# Substitutions in a nanobody designed against a RelE/ParE family toxin

The target is a type II toxin-antitoxin system RelE/ParE family toxin from Hyphomicrobiales.

Target sequence: MIRFAPEAVDDLARVRDFLDVNSPDAAKRAIATLFAALQRLEDFPNLGRPTDDVSIRQIVVPFGSACYVLRYVLGDNGDLLVLRVWHGREART

Starting nanobody, numbered sequentially along the chain: QVQLVESGGGLVQAGGSLRLSCAASGFTIIGVLMYWYRQAPGKEREWVAAILNVDILTEYADSVKGRFTISRDNAKNTVYLQMNSLKPEDTAVYYCYVRGSGDYWGQGTQVTVSA

Predicted complex (target, then binder):
């Protein structure tokens, strides 16, 4: 199953809220794009590249001229724990 | 152990409404991406809706947008599918689903929509 850390749930809300100010349609498309990326990760859990912490993987999700970064870990049962969802400008680590 | 139990299916006339329930046990639905699928006779199982948290991530297949609403009750550990403006093509067995090491499906609940 895909599980979300509380911070990752808050990150999704920030993605929606940031875009919703100027373009509710863009906010919907961004969430739908992230959802499609999550479906690919369920089918291909190793799709993400390892980070500096070998237990943590990330995938870059293009959206228009920008991107989002999903950081996740793989659980023992093939479960995914989504740790963070960042806009490309926010990803500093 | 993970269990999903669907209920609320039945026979309804076109234009009618039904509310399906999926009671989860063996895990908390909080922070878990939950799904509804359906399978019509002779067809492949198709995705219908998904939910993570209320008002953050709800997604629908194009064929049901505007007619179906997915929701959840964390206290009851239950996911709902409110189906409005039902059409004969909505006739199917509806399954609750969560992906895991062995894919966890409910037994399904039959929805039949008559003309």

All structures and binding outcomes here are computed predictions, and none has been checked by experiment.

## D55K

With D55K, in the binder's CDR2, predicted binding is essentially unchanged. D55 hydrogen bonds to target R16 through its backbone, and lysine keeps that bond, which is probably why the charge reversal is tolerated. Binder L57 loses its contact with target F35 at no evident cost. The starting design remains the running best.

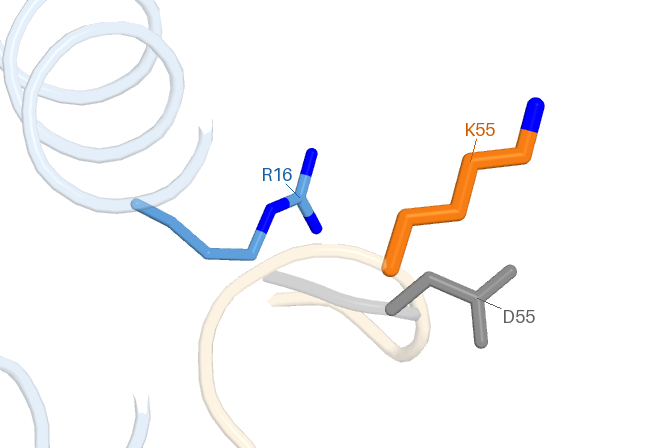
D55K beside target R16, with the old side chain in gray, the new one in orange and the target in blue. The close-ups each come from a single predicted structure, whose polar contacts are dashed; some don't hold up in repeat predictions, and the text doesn't count them.

## Y35L, E59Y and S101L

Together, Y35L, E59Y and S101L are predicted to be very harmful. In the running best, binder Y35 lies against target F35 and hydrogen bonds to target Q39 and E42, binder E59 rests on target A32 and F35, and binder S101 shares a backbone hydrogen bond with target N77. Leucine cannot make the tyrosine's polar bonds, but the variant cannot be placed reliably on the target, so the cause is unresolved.

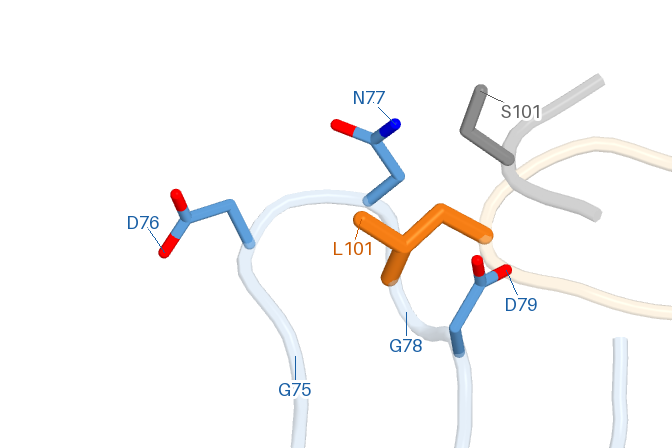
S101L near target G75, D76, N77, G78 and D79, with the variant laid onto the earlier design's pose.

## G31F, L33Y and Y35W

Combining G31F, L33Y and Y35W in CDR1 is expected to hurt badly. The backbones of binder G31 and L33 hydrogen bond to those of F4 and I2 in a target strand, while binder Y35 meets a target helix. Three larger side chains may crowd this close approach, though there is no dependable model of the complex to confirm it.

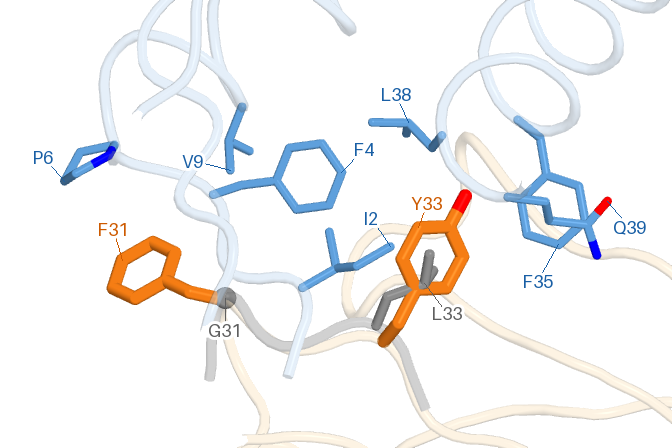
L33Y and G31F with target I2, F4, P6, V9, F35, L38 and Q39.

## G31Y, I56T and R99G

As a set, G31Y, I56T and R99G are predicted to be harmless, with no real gain, and are not carried forward. Binder Y31 keeps the backbone bond to target F4 and adds packing against F4, P6 and V9. Binder T56 gives up the isoleucine's contacts with target L12 and A13 and only grazes R16. In CDR3, G99 retains the backbone bond to target M1 but loses the arginine's contact with E42 and its salt bridge to D43.

Elsewhere, binder L33 and L57 reach target L38 and L12 respectively, and the backbone of binder G100 bonds to target E42. Binder Y35 and W47 come away from target F35, and Y35 loses its bond to target Q39. Gains and losses plausibly cancel.

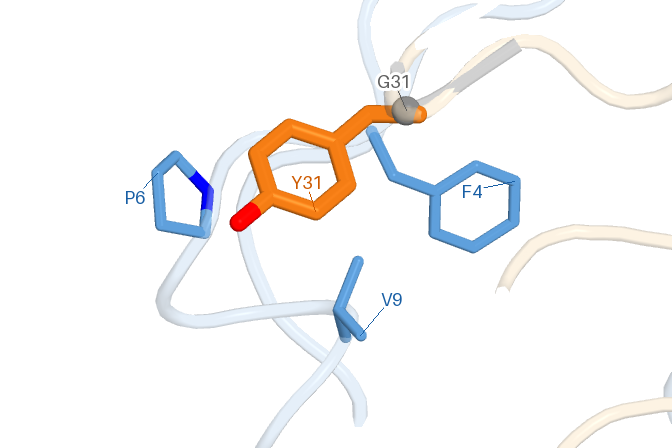
G31Y with target F4, P6 and V9.

## L52A, D55E and S101D

Predicted binding is sharply reduced by L52A, D55E and S101D, and no convincing bound arrangement emerges. Binder L52 sits against target F4, which alanine may be too short to reach. The other two substitutions fall at positions that bond through their backbones to target R16 and N77. Lost hydrophobic packing is a reasonable suspicion, but this variant does not isolate it.

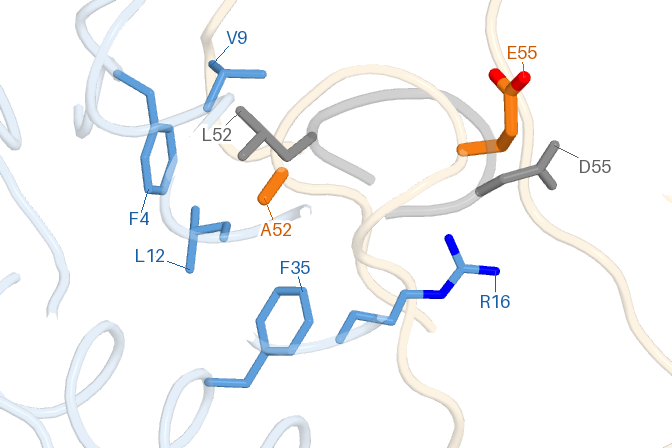
L52A and D55E with target F4, V9, L12, R16 and F35.

## Y35L, A50R and L52F

The variant carrying Y35L, A50R and L52F has greatly reduced predicted binding. Binder Y35 and A50 both touch target F35, and binder L52 touches target F4. A long, charged arginine seems ill suited to this aromatic patch, but its neighbours change shape too, and the variant's position on the target is too uncertain to separate their effects.

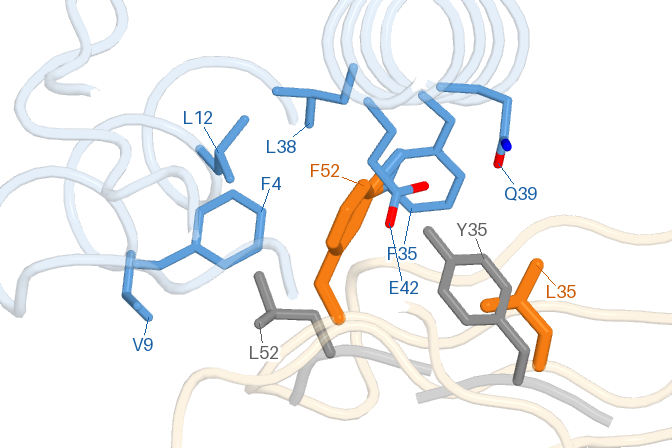
Y35L and L52F with target F4, V9, L12, F35, L38, Q39 and E42.

## G31I

G31I is expected to hurt. The isoleucine preserves the backbone bond to target F4 but adds no packing of its own. Although binder I56 gains target V9, binder L33 loses its side-chain contact with target I2, and binder Y35 lets go of target Q39. A side chain branched so near the backbone may shift how CDR1 sits.

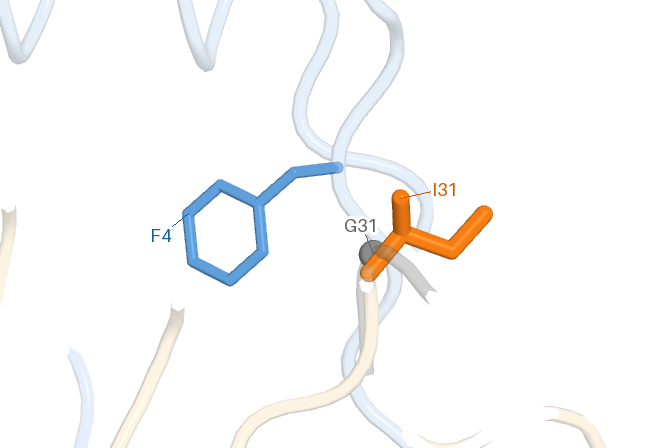
G31I beside target F4.

## L33Y

On its own, L33Y is predicted to be very harmful. Binder L33 bonds to the backbone of target I2 and sets its side chain against I2 and F35, bridging strand and helix. The variant has no reliable placement, and I suspect that this hydrophobic space cannot take a long ring with a polar tip.

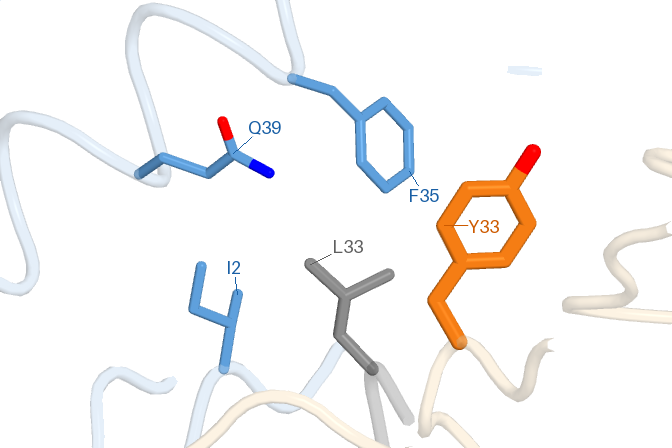
L33Y with target I2, F35 and Q39.

## L33T

L33T strongly reduces predicted binding, again leaving the bound geometry uncertain. Threonine is shorter and more polar than leucine and probably underfills the space between target I2 and F35. Taken with the tyrosine result, this suggests a need for a nonpolar side chain of about leucine's size.

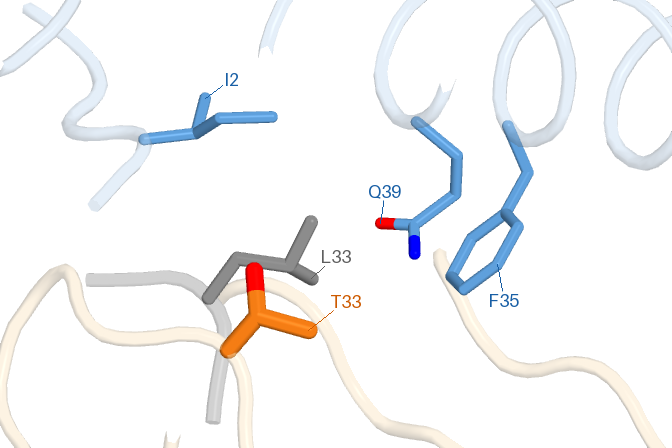
L33T with target I2, F35 and Q39.

## G31W

G31W is expected to hurt severely, and yields no trustworthy complex. The indole may be too large to fit while the binder backbone stays bonded to target F4. Bulk is not simply forbidden here, since tyrosine is accommodated in the company of I56T and R99G.

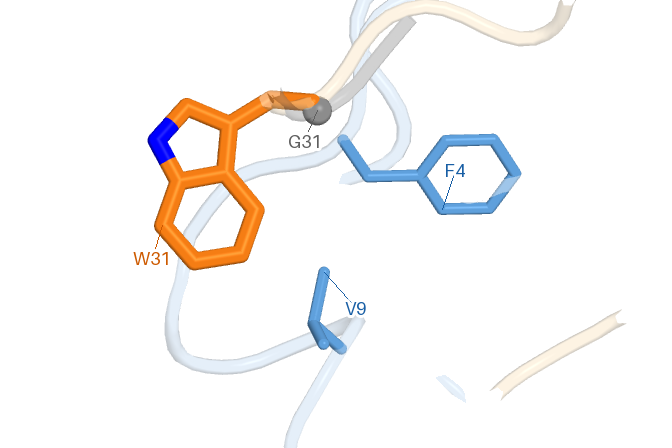
G31W with target F4 and V9.

## E59F

Predicted binding is much reduced with E59F. Binder E59 lies against target A32 and F35, presumably using its methylene groups while the carboxylate stays in water. Those partners are nonpolar, yet a rigid ring may not fit where a flexible chain does. The model cannot settle where this variant sits.

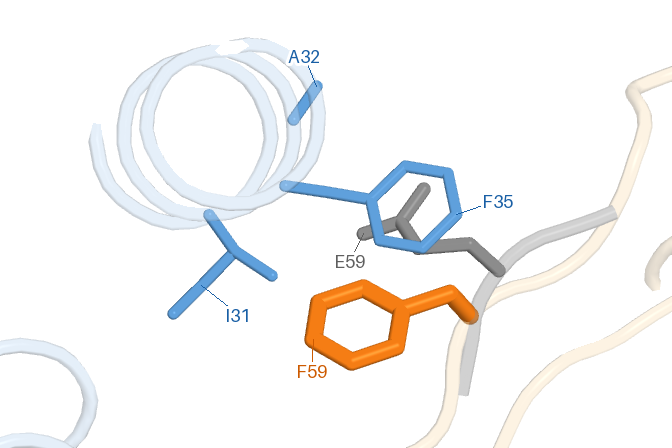
E59F with target I31, A32 and F35.

## I56A

Trimming CDR2 with I56A is predicted to be very harmful, and no well-defined complex remains. Binder I56 covers L12 and A13 on a target helix, which a methyl group probably cannot do. Threonine also loses those contacts, yet is tolerated alongside G31Y and R99G, so the added packing in that variant may compensate.

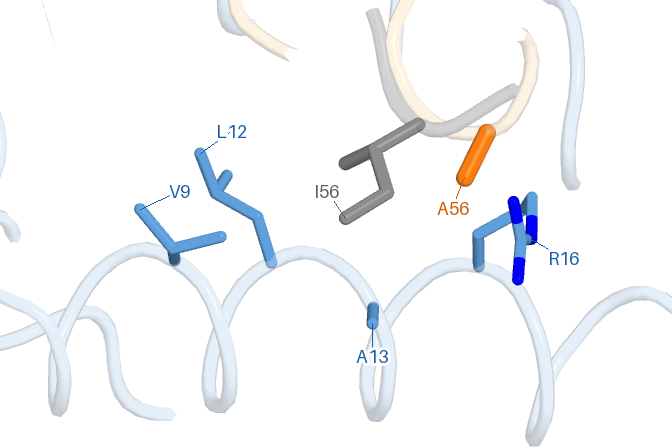
I56A with target V9, L12, A13 and R16.

## E59W

E59W is expected to hurt, though less than E59F. The glutamate's contacts with target A32 and F35 give way to an uncertain binding mode. Both results suggest that an aromatic ring suits this site poorly, but the contacts do not explain why the larger ring costs less.

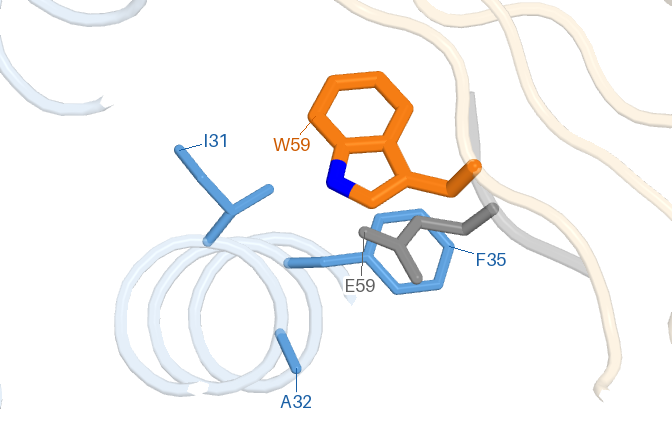
E59W with target I31, A32 and F35.

## L52D

With L52D, predicted binding is severely reduced and the nanobody has no secure position on the target. Leucine offers target F4 a hydrophobic surface. Aspartate is shorter and would probably have to shed water from its charge beside that ring, with little in return.

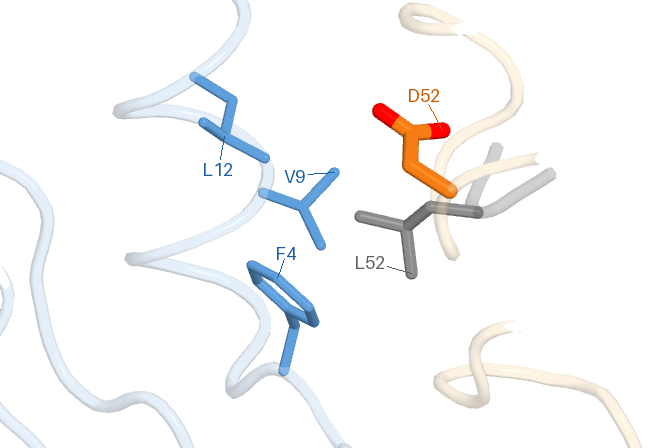
L52D near target F4, V9 and L12, with the variant laid onto the earlier design's pose.

## F27D, G31N and D103N

The combination of F27D, G31N and D103N is predicted to be helpful and becomes the running best. Binder N31 keeps the backbone bond to target F4 and adds packing against F4 and V9. Binder D27 gives up the phenylalanine's contact with target M1 and has no steady partner in this model, and binder position 103 has none before or after. A compact asparagine filling space beside the strand is the most visible explanation, but the credit belongs to all three together.

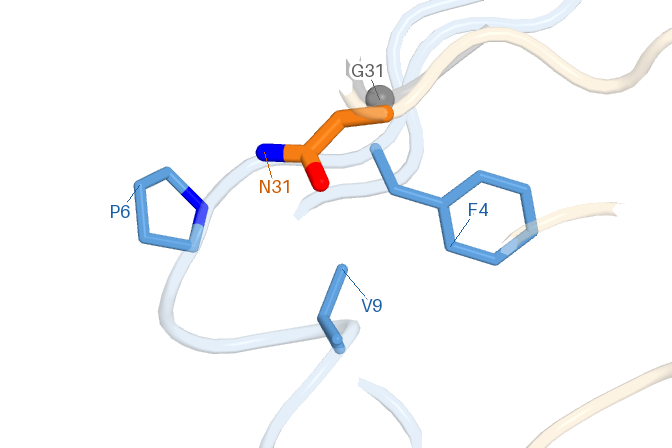
G31N with target F4, P6 and V9.

## Y35L

Made alone on the new running best, Y35L is predicted to be harmful and is not kept. The tyrosine contacts target F35 and Q39 and hydrogen bonds to Q39 and E42, whereas leucine merely brushes F35. It seems to lack both the reach and the hydroxyl for this partly polar helix face, and a new contact between binder V2 and target M1 does not make up the loss.

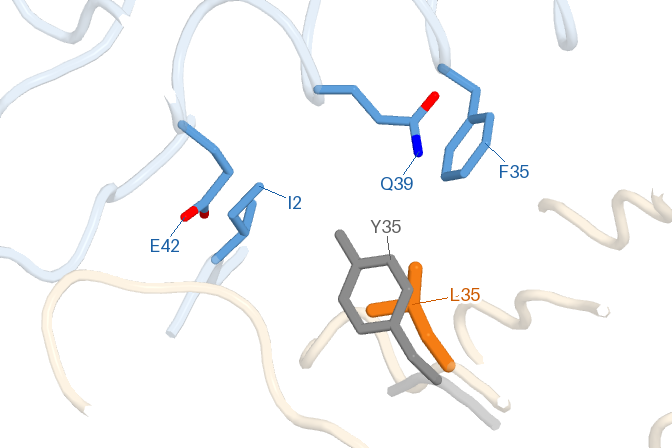
Y35L with target I2, F35, Q39 and E42.

## V54P

V54P improves predicted binding and joins the running best. Neither valine nor proline makes steady contact with the target, and the contact gained is elsewhere, between binder L33 and target L38. Proline may hold CDR2 in a favorable shape, but the contacts alone do not establish why it helps.

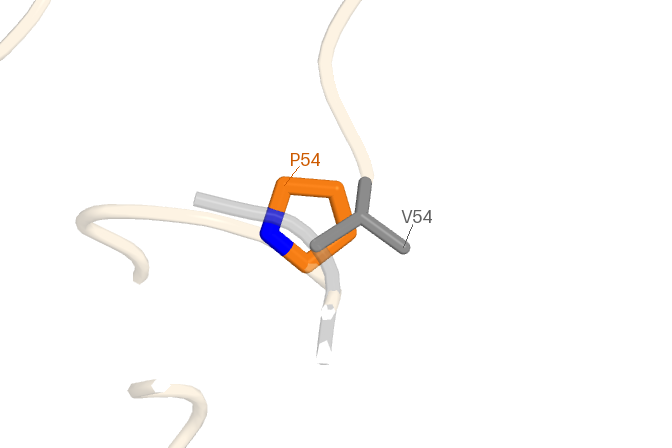
V54P, with no target residue close enough to be drawn.

## N31Y, L33T and L52Q

Introducing N31Y, L33T and L52Q is expected to hurt greatly, so the running best stands. In that design, the side chain of binder N31 also hydrogen bonds to the backbone of target F4, binder L33 contacts target F35 and L38, and binder L52 meets target F4. The variant, which cannot be positioned reliably, removes that amide and makes both leucine sites polar. L33T is damaging alone in the starting design and might be sufficient here.

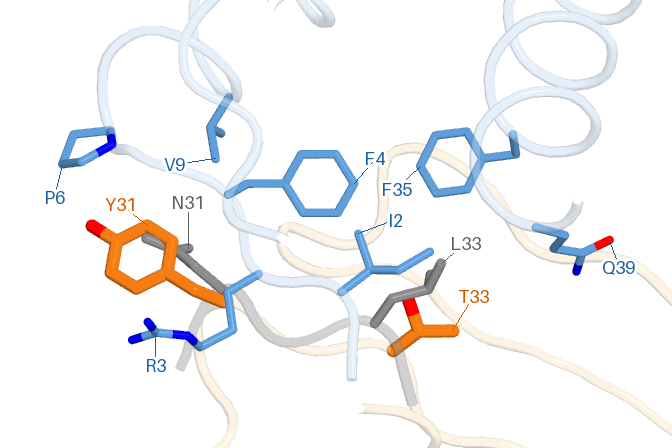
N31Y and L33T with target I2, R3, F4, P6, V9, F35 and Q39.

## N53I

N53I is expected to help and is carried forward. The asparagine only skims target V9, while isoleucine settles against it, and binder L57 gains target L12. Binder L33 loses target L38, and binder Y35 loses both its packing and its hydrogen bond with target Q39. Better hydrophobic coverage of the helix bearing V9 and L12 appears to outweigh those losses.

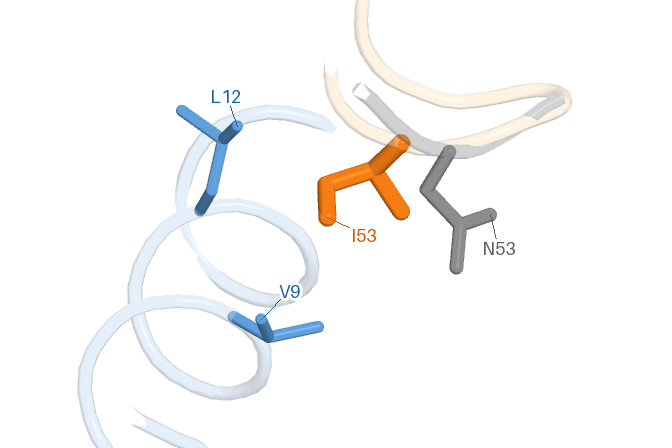
N53I with target V9 and L12.

## The final design and what the target wants

The overall best carries F27D, G31N, N53I, V54P and D103N. Its predicted binding is greatly improved over the start, and its interface is modelled with confidence.

Final sequence: QVQLVESGGGLVQAGGSLRLSCAASGDTIINVLMYWYRQAPGKEREWVAAILIPDILTEYADSVKGRFTISRDNAKNTVYLQMNSLKPEDTAVYYCYVRGSGNYWGQGTQVTVSA

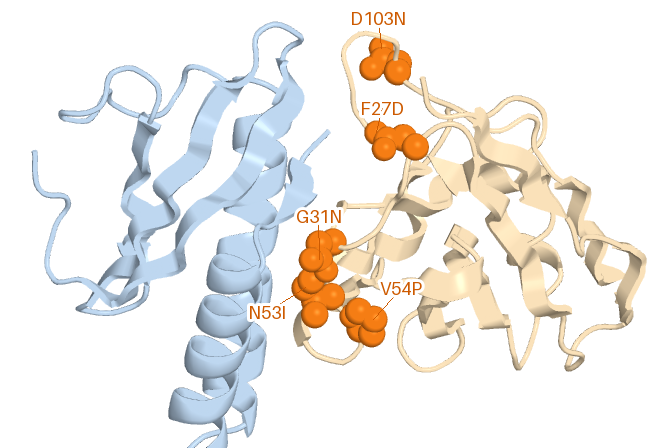
The whole final complex, with the target in pale blue, the binder in pale orange and the side chains that differ from the start as orange spheres.

The predictions favor a binder that pairs its backbone with the target's N-terminal segment, as binder N31, L33 and R99 do with target F4, I2 and M1 respectively. Binder V32 and V98 lie against target M1, and binder R99 forms a salt bridge with target D43. In the final model, target R3 also makes a salt bridge with binder D27 and bonds to the backbones of binder T28 and I30. At binder position 31, asparagine fits well, whereas isoleucine and especially tryptophan are disfavored.

Around that pairing, the predictions favor hydrophobic side chains of matched size. Binder L52 covers target F4, and binder I53, I56 and L57 cover the target helix at V9, L12 and A13. Binder L33, Y35, W47, A50, L57 and E59 surround target F35. Tyrosine is preferred to leucine at binder position 35, where its bond to target E42 persists and the one to Q39 appears dispensable. In CDR2, position 54 favors proline, and position 55, which binds through its backbone, accepts either aspartate or lysine.

The changes to avoid in the binder, on these predictions, are tyrosine or threonine at 33, aspartate at 52, alanine at 56, and phenylalanine or tryptophan at 59. Added hydrophobic surface is favored where it completes a marginal contact, as at 53, but extra bulk is disfavored where a side chain already fits.